Biochemist: A proline follows directly on a cysteine in one loop of our target, the delta subunit of 2-oxoglutarate ferredoxin oxidoreductase. The target sequence is: MAVKKYNEGSITIEIDEDKCNADGECVNVCPTNVFEIVDGKSKAIRIADCIECCACVDACPTKAIKHHSC

The starting design, a helical minibinder, is: SMRRKMAKLKGNSPKAREALAVLVEKILGLPDEDAESEESRRLIRKLGIVAKNLSKEQIRDAIDFLEDVFREAGAERMLARIRANLEAVLNN

The two are predicted to dock like this:
Amino acid sequence: MAVKKYNEGSITIEIDEDKCNADGECVNVCPTNVFEIVDGKSKAIRIADCIECCACVDACPTKAIKHHSC
Amino acid sequence: SMRRKMAKLKGNSPKAREALAVLVEKILGLPDEDAESEESRRLIRKLGIVAKNLSKEQIRDAIDFLEDVFREAGAERMLARIRANLEAVLNN
Repeated sequence: MAVKKYNEGSITIEIDEDKCNADGECVNVCPTNVFEIVDGKSKAIRIADCIECCACVDACPTKAIKHHSC
Repeated sequence: SMRRKMAKLKGNSPKAREALAVLVEKILGLPDEDAESEESRRLIRKLGIVAKNLSKEQIRDAIDFLEDVFREAGAERMLARIRANLEAVLNN
């Protein structure tokens, strides 16, 4: 299954690892550093720090990220 | 918009200004009487996370600016909570 789901409180982020590349756009744009590149894929390892700004969704060139607050 | 207002914090990075703008807008979307709610505490804690990556001068500039913003909105209870939180970061 290529879609990885991350939950913290009311925040849910889904990352489609089949669409994901290691371009780093979601890592670079996140103001609180929620994402990290692990094994060439974006992981929402610090989802507790998410401020729900939707920058990661907007910046992702492959639309690999679904943020349920966005 | 809040992003336009935050552009006046030129001593802060663009990324920091964006984070502050988003958080402040979310906080101002809550009733001031809810300043001690769990949602308000969560948002104010996240302001503290952003502030920990700032210099002391950047934090002072942000406090002064946010005083103006929150007073204009009539959100004195939120301002008191935010100020206490950011001053705690400043003094660490």

Structural biologist: All the structures and binding effects here are computed, and none has been tested by experiment. Every swap is in the binder, and each round is compared with the parent sequence, the best design so far.

Biochemist: Is the variant with Lys15Leu, Ala19Ile and Arg45Leu a poorer binder than the start?

Structural biologist: Yes, it is predicted to be poorer. The swaps put greasy side chains on helices 2 and 3, but neither design docks convincingly, so no contacts explain the difference.

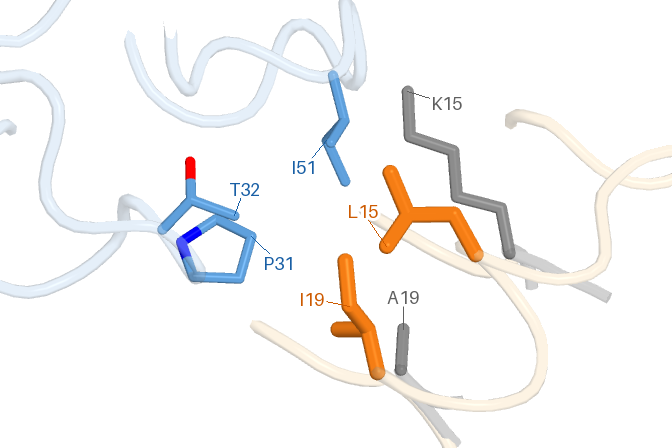
Lys15Leu and Ala19Ile near target Pro31, Thr32 and Ile51, with the old binder laid onto the new pose, old side chains gray, new ones orange and target residues blue. Here and below, any dashes link polar atoms that lie close in one sampled model; the description keeps to bonds found in a majority of the models.

Biochemist: Do Ala19Gln, Leu23Lys and Ile49Met improve complementarity?

Structural biologist: No, predicted binding worsens. Helix 2 becomes more polar and helix 3 gains a flexible methionine. Again there is no reliable placement to interpret.

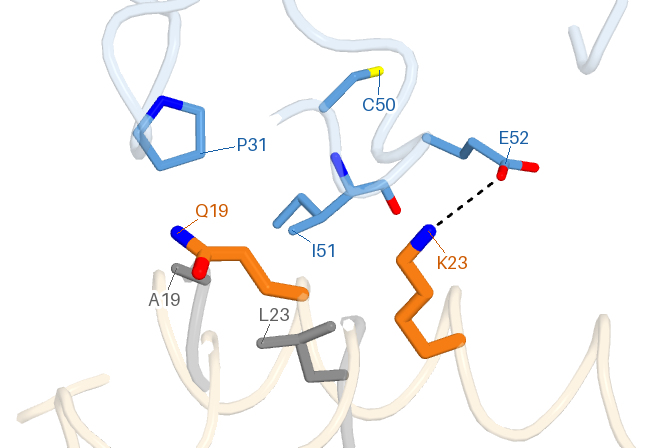
Ala19Gln and Leu23Lys near target Pro31, Cys50, Ile51 and Glu52.

Biochemist: With Glu18Met, is binding tightened or loosened?

Structural biologist: Greatly tightened, by the look of the model. The binder now has a well-defined pose, with Met18 on helix 2 resting against target Pro31 and Cys53. That nonpolar patch probably suits methionine, whereas covering it with glutamate would strip water from a charge. This becomes the parent sequence.

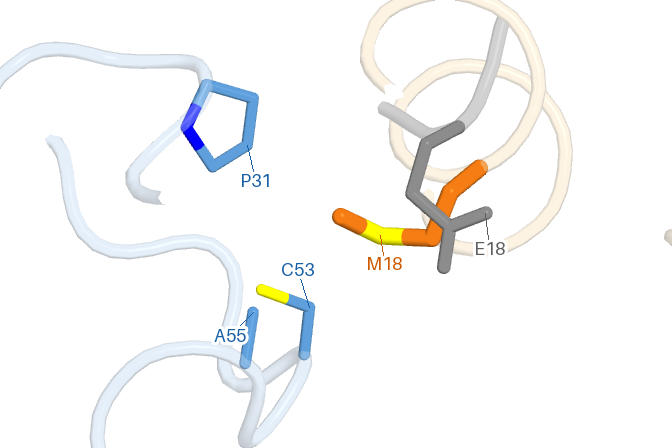
Glu18Met beside target Pro31, Cys53 and Ala55.

Biochemist: Is the Val22Arg, Leu23Tyr, Ile49Lys and Arg60Glu variant a poorer binder?

Structural biologist: Yes, far poorer in the prediction, with no dependable pose. In the parent sequence, Val22 and Leu23 cover target Ile51, Val22 also reaches target Cys53, and Ile49 lies against target Thr32 and Asp49. Position 60 makes no lasting contact. Charge and bulk may disrupt that packing, though no single swap can be blamed.

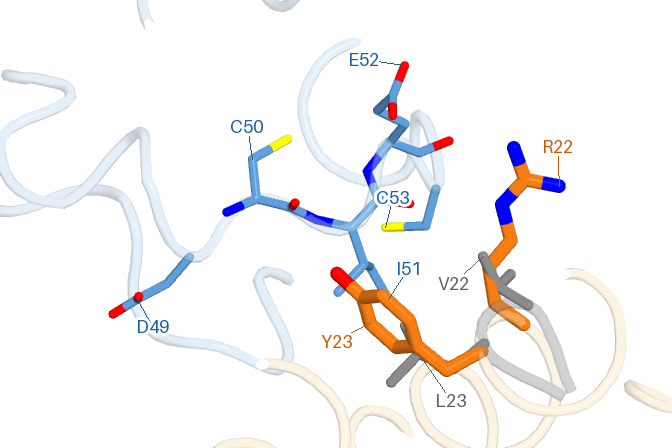
Val22Arg and Leu23Tyr laid onto the earlier pose, near target Asp49, Cys50, Ile51, Glu52 and Cys53.

Biochemist: Does Lys15Gln improve the fit?

Structural biologist: No, modeled binding worsens. Lys15 hydrogen-bonds to the backbone of target Asn28 and lies along target Val29 and Pro31. Glutamine only grazes them. Lysine seems to offer both a nonpolar stem for packing and an amine at the right distance.

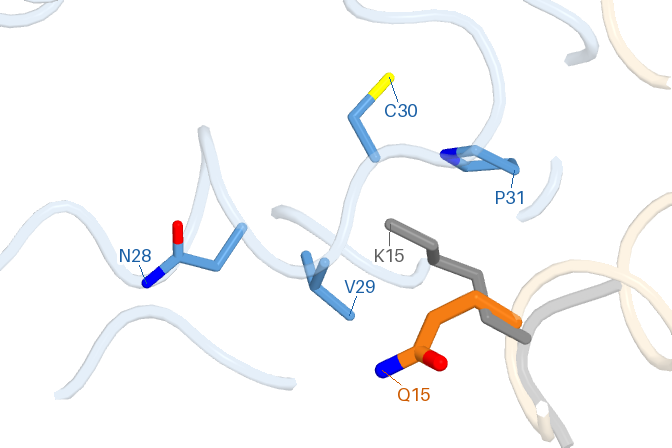
Lys15Gln beside target Asn28, Val29, Cys30 and Pro31.

Biochemist: Do Asn12Leu, Leu43His, Ile49Val and Asn85Gln tighten binding or loosen it?

Structural biologist: They tighten it, going by the prediction. Val49 keeps isoleucine's contacts with target Thr32 and Asp49, and the other three positions make no lasting contact before or after. Elsewhere, binder Lys26 gains a salt bridge to target Glu52. That may help, but I cannot assign it to one swap. All four enter the parent sequence.

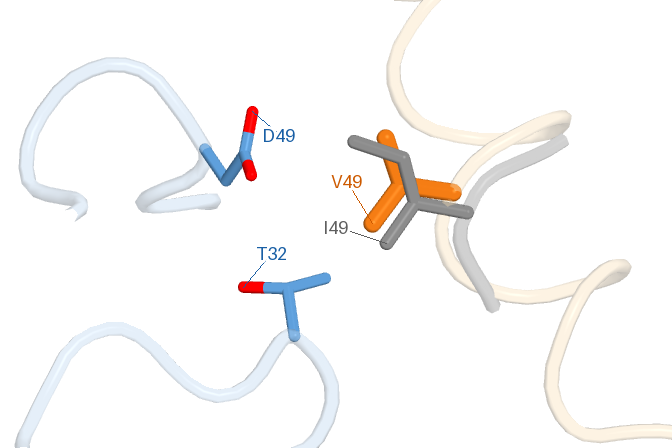
Ile49Val beside target Thr32 and Asp49.

Biochemist: Is the Leu23Arg variant a poorer binder?

Structural biologist: Yes, it is expected to be much poorer. Leu23 sits against target Ile51, and with arginine there the binder no longer docks reliably. This swap stands alone, so it suggests that position 23 needs a nonpolar partner for that isoleucine, even with acidic target Glu52 next door.

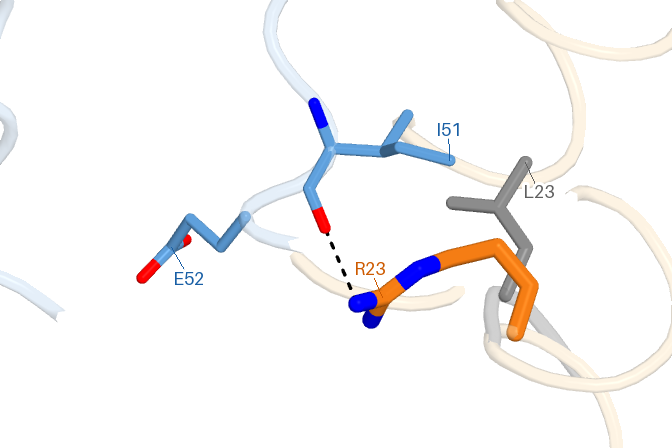
Leu23Arg near target Ile51 and Glu52.

Biochemist: Do Leu12Phe, Met18Ala, Val22Tyr and Val49Lys make a better match?

Structural biologist: No, predicted binding worsens sharply, and the binder shifts. Ala18 loses methionine's hold on target Pro31 and Cys53, while position 12 stays out of contact. Tyr22 leaves target Ile51 for Cys53 and a hydrogen bond to the Glu52 backbone. Lys49 leaves target Thr32, lies against Asp49 and Ile51, and bonds to the Ala48 backbone.

Binder Lys15 and Lys46 gain contacts with target Cys30 and Glu52, respectively. But binder Leu23 comes off target Ile51, Lys26 loses its salt bridge, and Arg45 loses its bond to the target Ala48 backbone. The new polar contacts apparently cannot make up for what is lost.

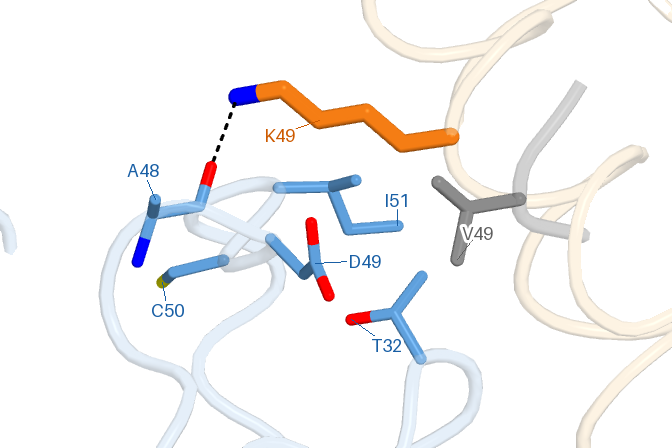
Val49Lys among target Thr32, Ala48, Asp49, Cys50 and Ile51.

Biochemist: With Leu23Met, Asn53Phe and Gln58Glu, is binding tightened or loosened?

Structural biologist: Tightened, the model suggests. Asn53 on helix 3 only brushes target Pro31 and Asn33, whereas Phe53 lays its broad ring against target Thr32 and Asn33. Met23 still covers target Ile51, binder Val22 regains contact with target Cys53, and position 58 stays off the interface. Fuller packing is a plausible reason, though the credit is shared. All three join the parent sequence.

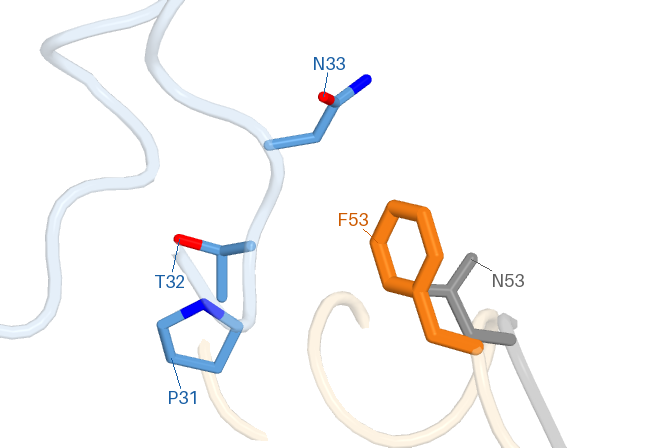
Asn53Phe beside target Pro31, Thr32 and Asn33.

Biochemist: Is the Ala19Phe, Lys26Leu, Val50Thr and Phe53Asn variant a poorer binder?

Structural biologist: Yes, far poorer by prediction, and its placement is uncertain. Ala19 sits against target Pro31, where a ring may not fit. Leu26 cannot pair with target Glu52, and Asn53 gives up the aromatic contact. Val50 only skims target Pro31 and Thr32, so its role is unclear.

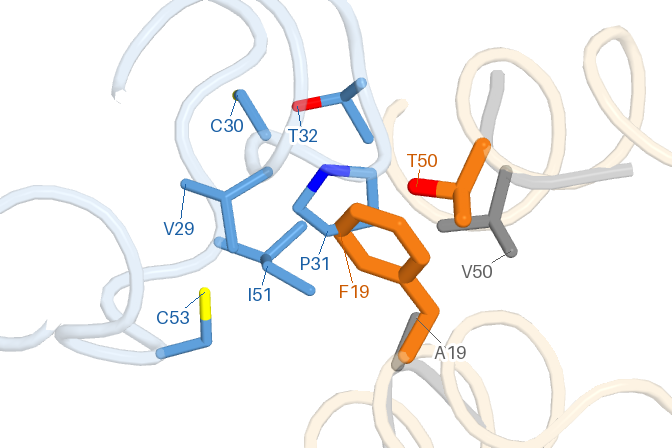
Ala19Phe and Val50Thr laid onto the earlier pose, near target Val29, Cys30, Pro31, Thr32, Ile51 and Cys53.

Biochemist: Does Lys26Arg improve complementarity?

Structural biologist: No, computed binding worsens greatly, although the charge is the same. Arginine trades the salt bridge for packing against target Glu52 and hydrogen bonds to the backbone of Ile51 and Glu52. Binder Val50 gains contact with target Ile51, but Val22 loses target Ile51 and Cys53, and Arg45 loses its salt bridge to target Asp49. The larger head group seems to unsettle the surrounding interface.

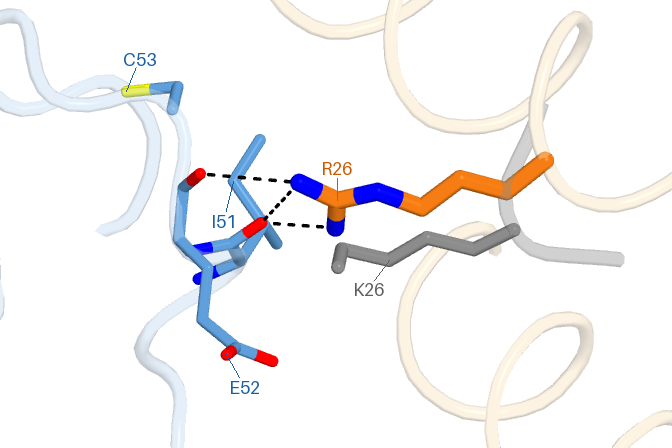
Lys26Arg beside target Ile51, Glu52 and Cys53.

Biochemist: Do Lys15Arg, Met23Asn and Arg45Glu tighten or loosen binding?

Structural biologist: They loosen it greatly in the model, leaving no trustworthy pose. Arg45 on helix 3 pairs with target Asp49 and bonds to the Ala48 backbone, so glutamate would set acid against acid. Asn23 offers target Ile51 little nonpolar surface, and Arg15 may not reproduce lysine's fit at target Asn28. Any of these could contribute.

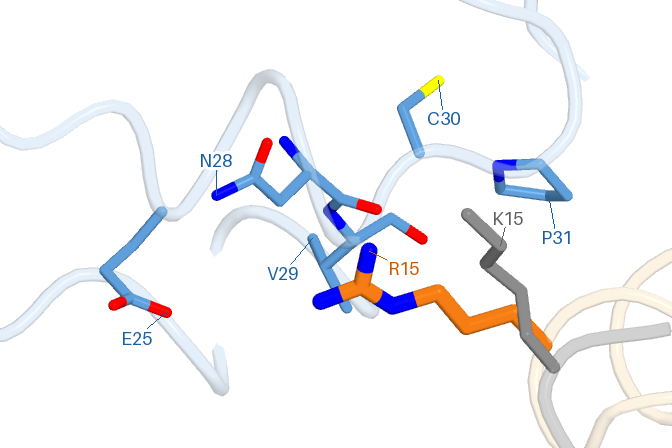
Lys15Arg laid onto the earlier pose, near target Glu25, Asn28, Val29, Cys30 and Pro31.

Biochemist: Is the Met18Gln, Ala19Leu, Met23Val and Phe53Leu variant a poorer binder?

Structural biologist: Yes, the prediction is much poorer, with no settled placement. Around target Pro31, position 18 turns polar and position 19 grows. The side chains covering target Ile51, Thr32 and Asn33 shrink. Three swaps stay hydrophobic, so shape may matter too, but their effects cannot be separated from Gln18's.

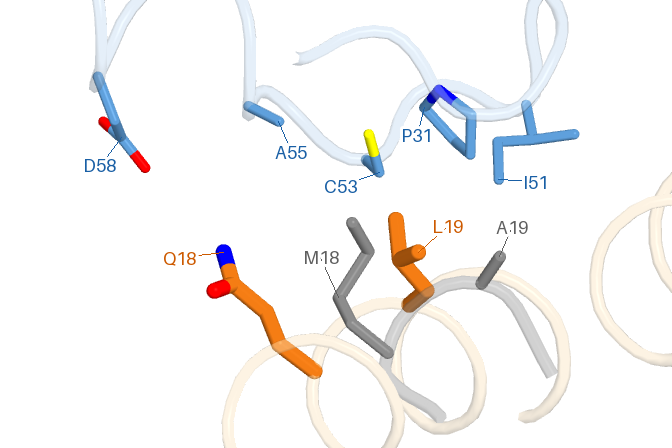
Ala19Leu and Met18Gln near target Pro31, Ile51, Cys53, Ala55 and Asp58.

Biochemist: Do Lys15Phe, Arg45Asp and Lys46Phe improve the fit?

Structural biologist: No, expected binding drops steeply and the docking becomes unreliable. Lys46 runs along target Asp49, Cys50 and Ile51 and bonds to the Cys50 backbone. A phenylalanine side chain cannot supply that bond, or Lys15's bond to target Asn28. Asp45 would probably also repel target Asp49.

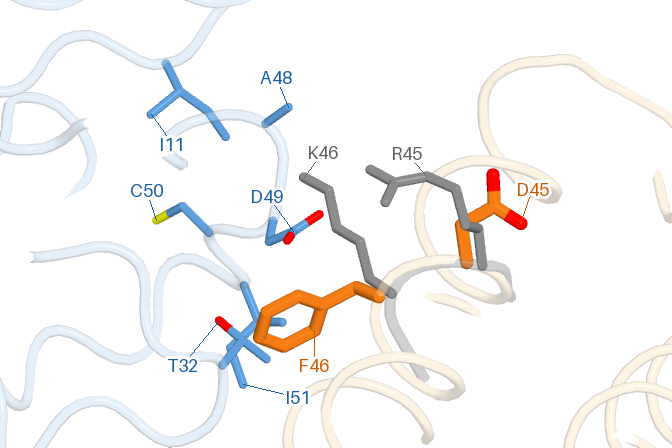
Lys46Phe and Arg45Asp laid onto the earlier pose, near target Ile11, Thr32, Ala48, Asp49, Cys50 and Ile51.

Biochemist: With Ala19Ile, Met23Asn and Phe53Gln, is binding tightened or loosened?

Structural biologist: Much loosened, by the look of the prediction, and no clear pose remains. Isoleucine may crowd target Pro31, while polar amides replace the nonpolar groups on target Ile51, Thr32 and Asn33. Their separate effects are unknown.

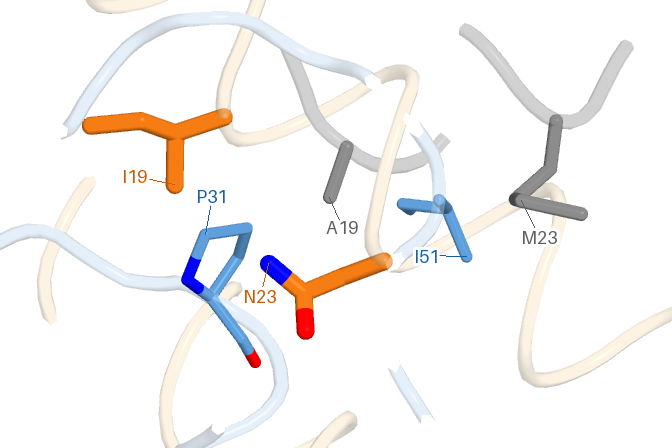
Ala19Ile and Met23Asn near target Pro31 and Ile51.

Biochemist: Is the Lys15Trp variant a poorer binder?

Structural biologist: Yes, it is modeled as far poorer. Tryptophan still lies against target Val29 and Pro31, but the hydrogen bond to the Asn28 backbone is gone. Together with the glutamine result, this suggests that packing alone is not enough, and that lysine's slim shape and charged tip matter.

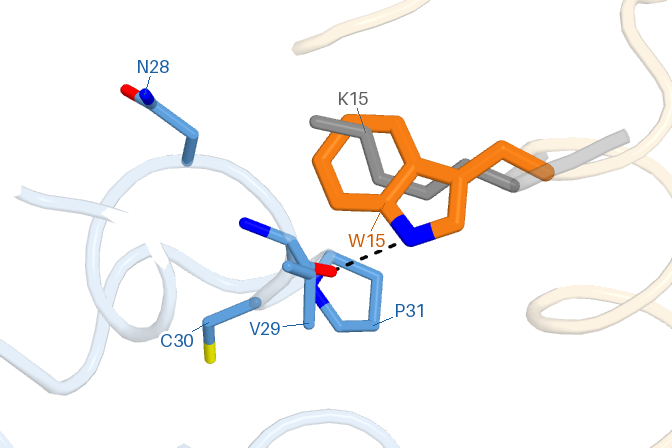
Lys15Trp beside target Asn28, Val29, Cys30 and Pro31.

Biochemist: Do Met23Gln, Lys46Arg, Val49Asn and Phe53Met improve complementarity?

Structural biologist: No, predicted binding is far worse, without a credible pose. Gln23 and Asn49 make the packing against target Ile51 and Thr32 more polar, and Met53 lacks the ring. Arg46 may fit the target Cys50 backbone less well than lysine, but nothing isolates that.

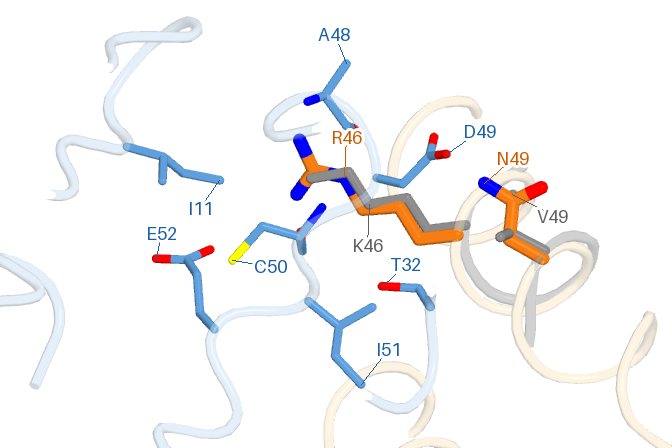
Lys46Arg and Val49Asn laid onto the earlier pose, near target Ile11, Thr32, Ala48, Asp49, Cys50, Ile51 and Glu52.

Biochemist: Do Ala19Gly, Lys26Arg and Val50Ala tighten or loosen binding?

Structural biologist: They loosen it greatly, as computed. Without alanine's methyl, Gly19 only grazes target Pro31 and Ile51. Ala50 skims the target much as valine does. Arg26 again trades the salt bridge for bonds to the backbone of target Ile51 and Glu52, and since that swap does badly alone, it could explain the loss.

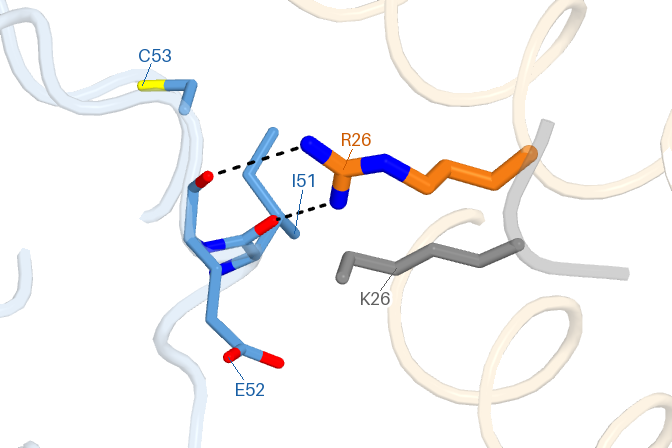
Lys26Arg beside target Ile51, Glu52 and Cys53.

Biochemist: Is the Lys46His, Val50Ile and Phe53Trp variant a poorer binder?

Structural biologist: Yes, far poorer in the model. His46 keeps target Ile51 but loses Asp49 and Cys50, including the backbone bond. Ile50 reaches target Ile51, and Trp53 keeps phenylalanine's partners. Binder Lys15 gains contact with target Cys30, and Arg42 pairs with target Glu52. However, binder Lys26 loses that glutamate, Val22 leaves target Ile51, and Arg45 loses its backbone bond. The rearranged contacts appear to be a poor exchange.

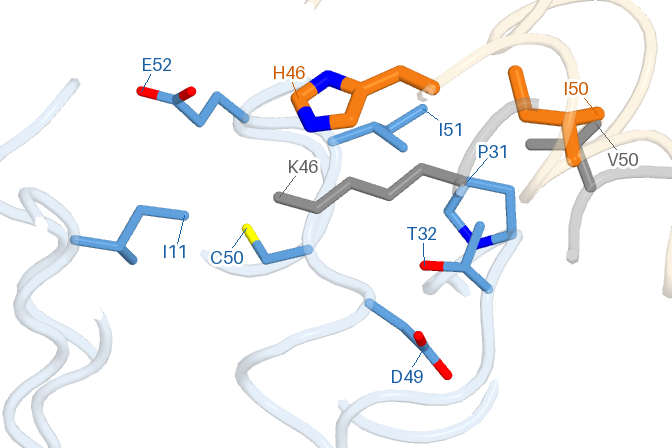
Lys46His and Val50Ile among target Ile11, Pro31, Thr32, Asp49, Cys50, Ile51 and Glu52.

Biochemist: Which design is best overall?

Structural biologist: The one carrying Asn12Leu, Glu18Met, Leu23Met, Leu43His, Ile49Val, Asn53Phe, Gln58Glu and Asn85Gln. It has a confident modeled interface and is predicted to bind far better than the start. Its sequence is: SMRRKMAKLKGLSPKARMALAVMVEKILGLPDEDAESEESRRHIRKLGVVAKFLSKEEIRDAIDFLEDVFREAGAERMLARIRAQLEAVLNN

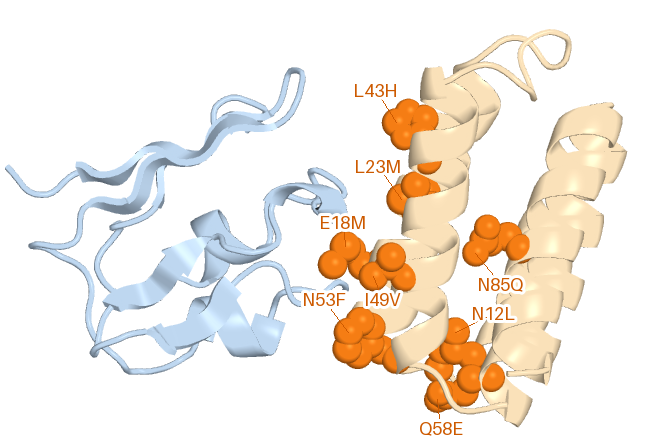
The final complex, with the target pale blue, the binder pale orange and side chains that differ from the start as orange spheres.

Biochemist: What does this target want from a binder?

Structural biologist: The predictions favor a nonpolar center on helices 2 and 3. Binder Met18 and a small Ala19 meet target Pro31, with Met18 also reaching Cys53. Binder Val22 and a leucine or methionine at 23 cover target Ile51. A branched aliphatic residue at binder position 49 and phenylalanine at 53 cover target Thr32 and its neighbors.

Around that center they favor particular basic residues: binder Lys15 for the target Asn28 backbone, Lys26 for target Glu52, Arg45 for target Asp49, and Lys46 for the target Cys50 backbone. Single swaps argue against glutamate at 18, arginine at 23 or 26, and glutamine or tryptophan at 15. Less directly, the grouped swaps argue against bulk at 19, polar residues in the center and acids at 45.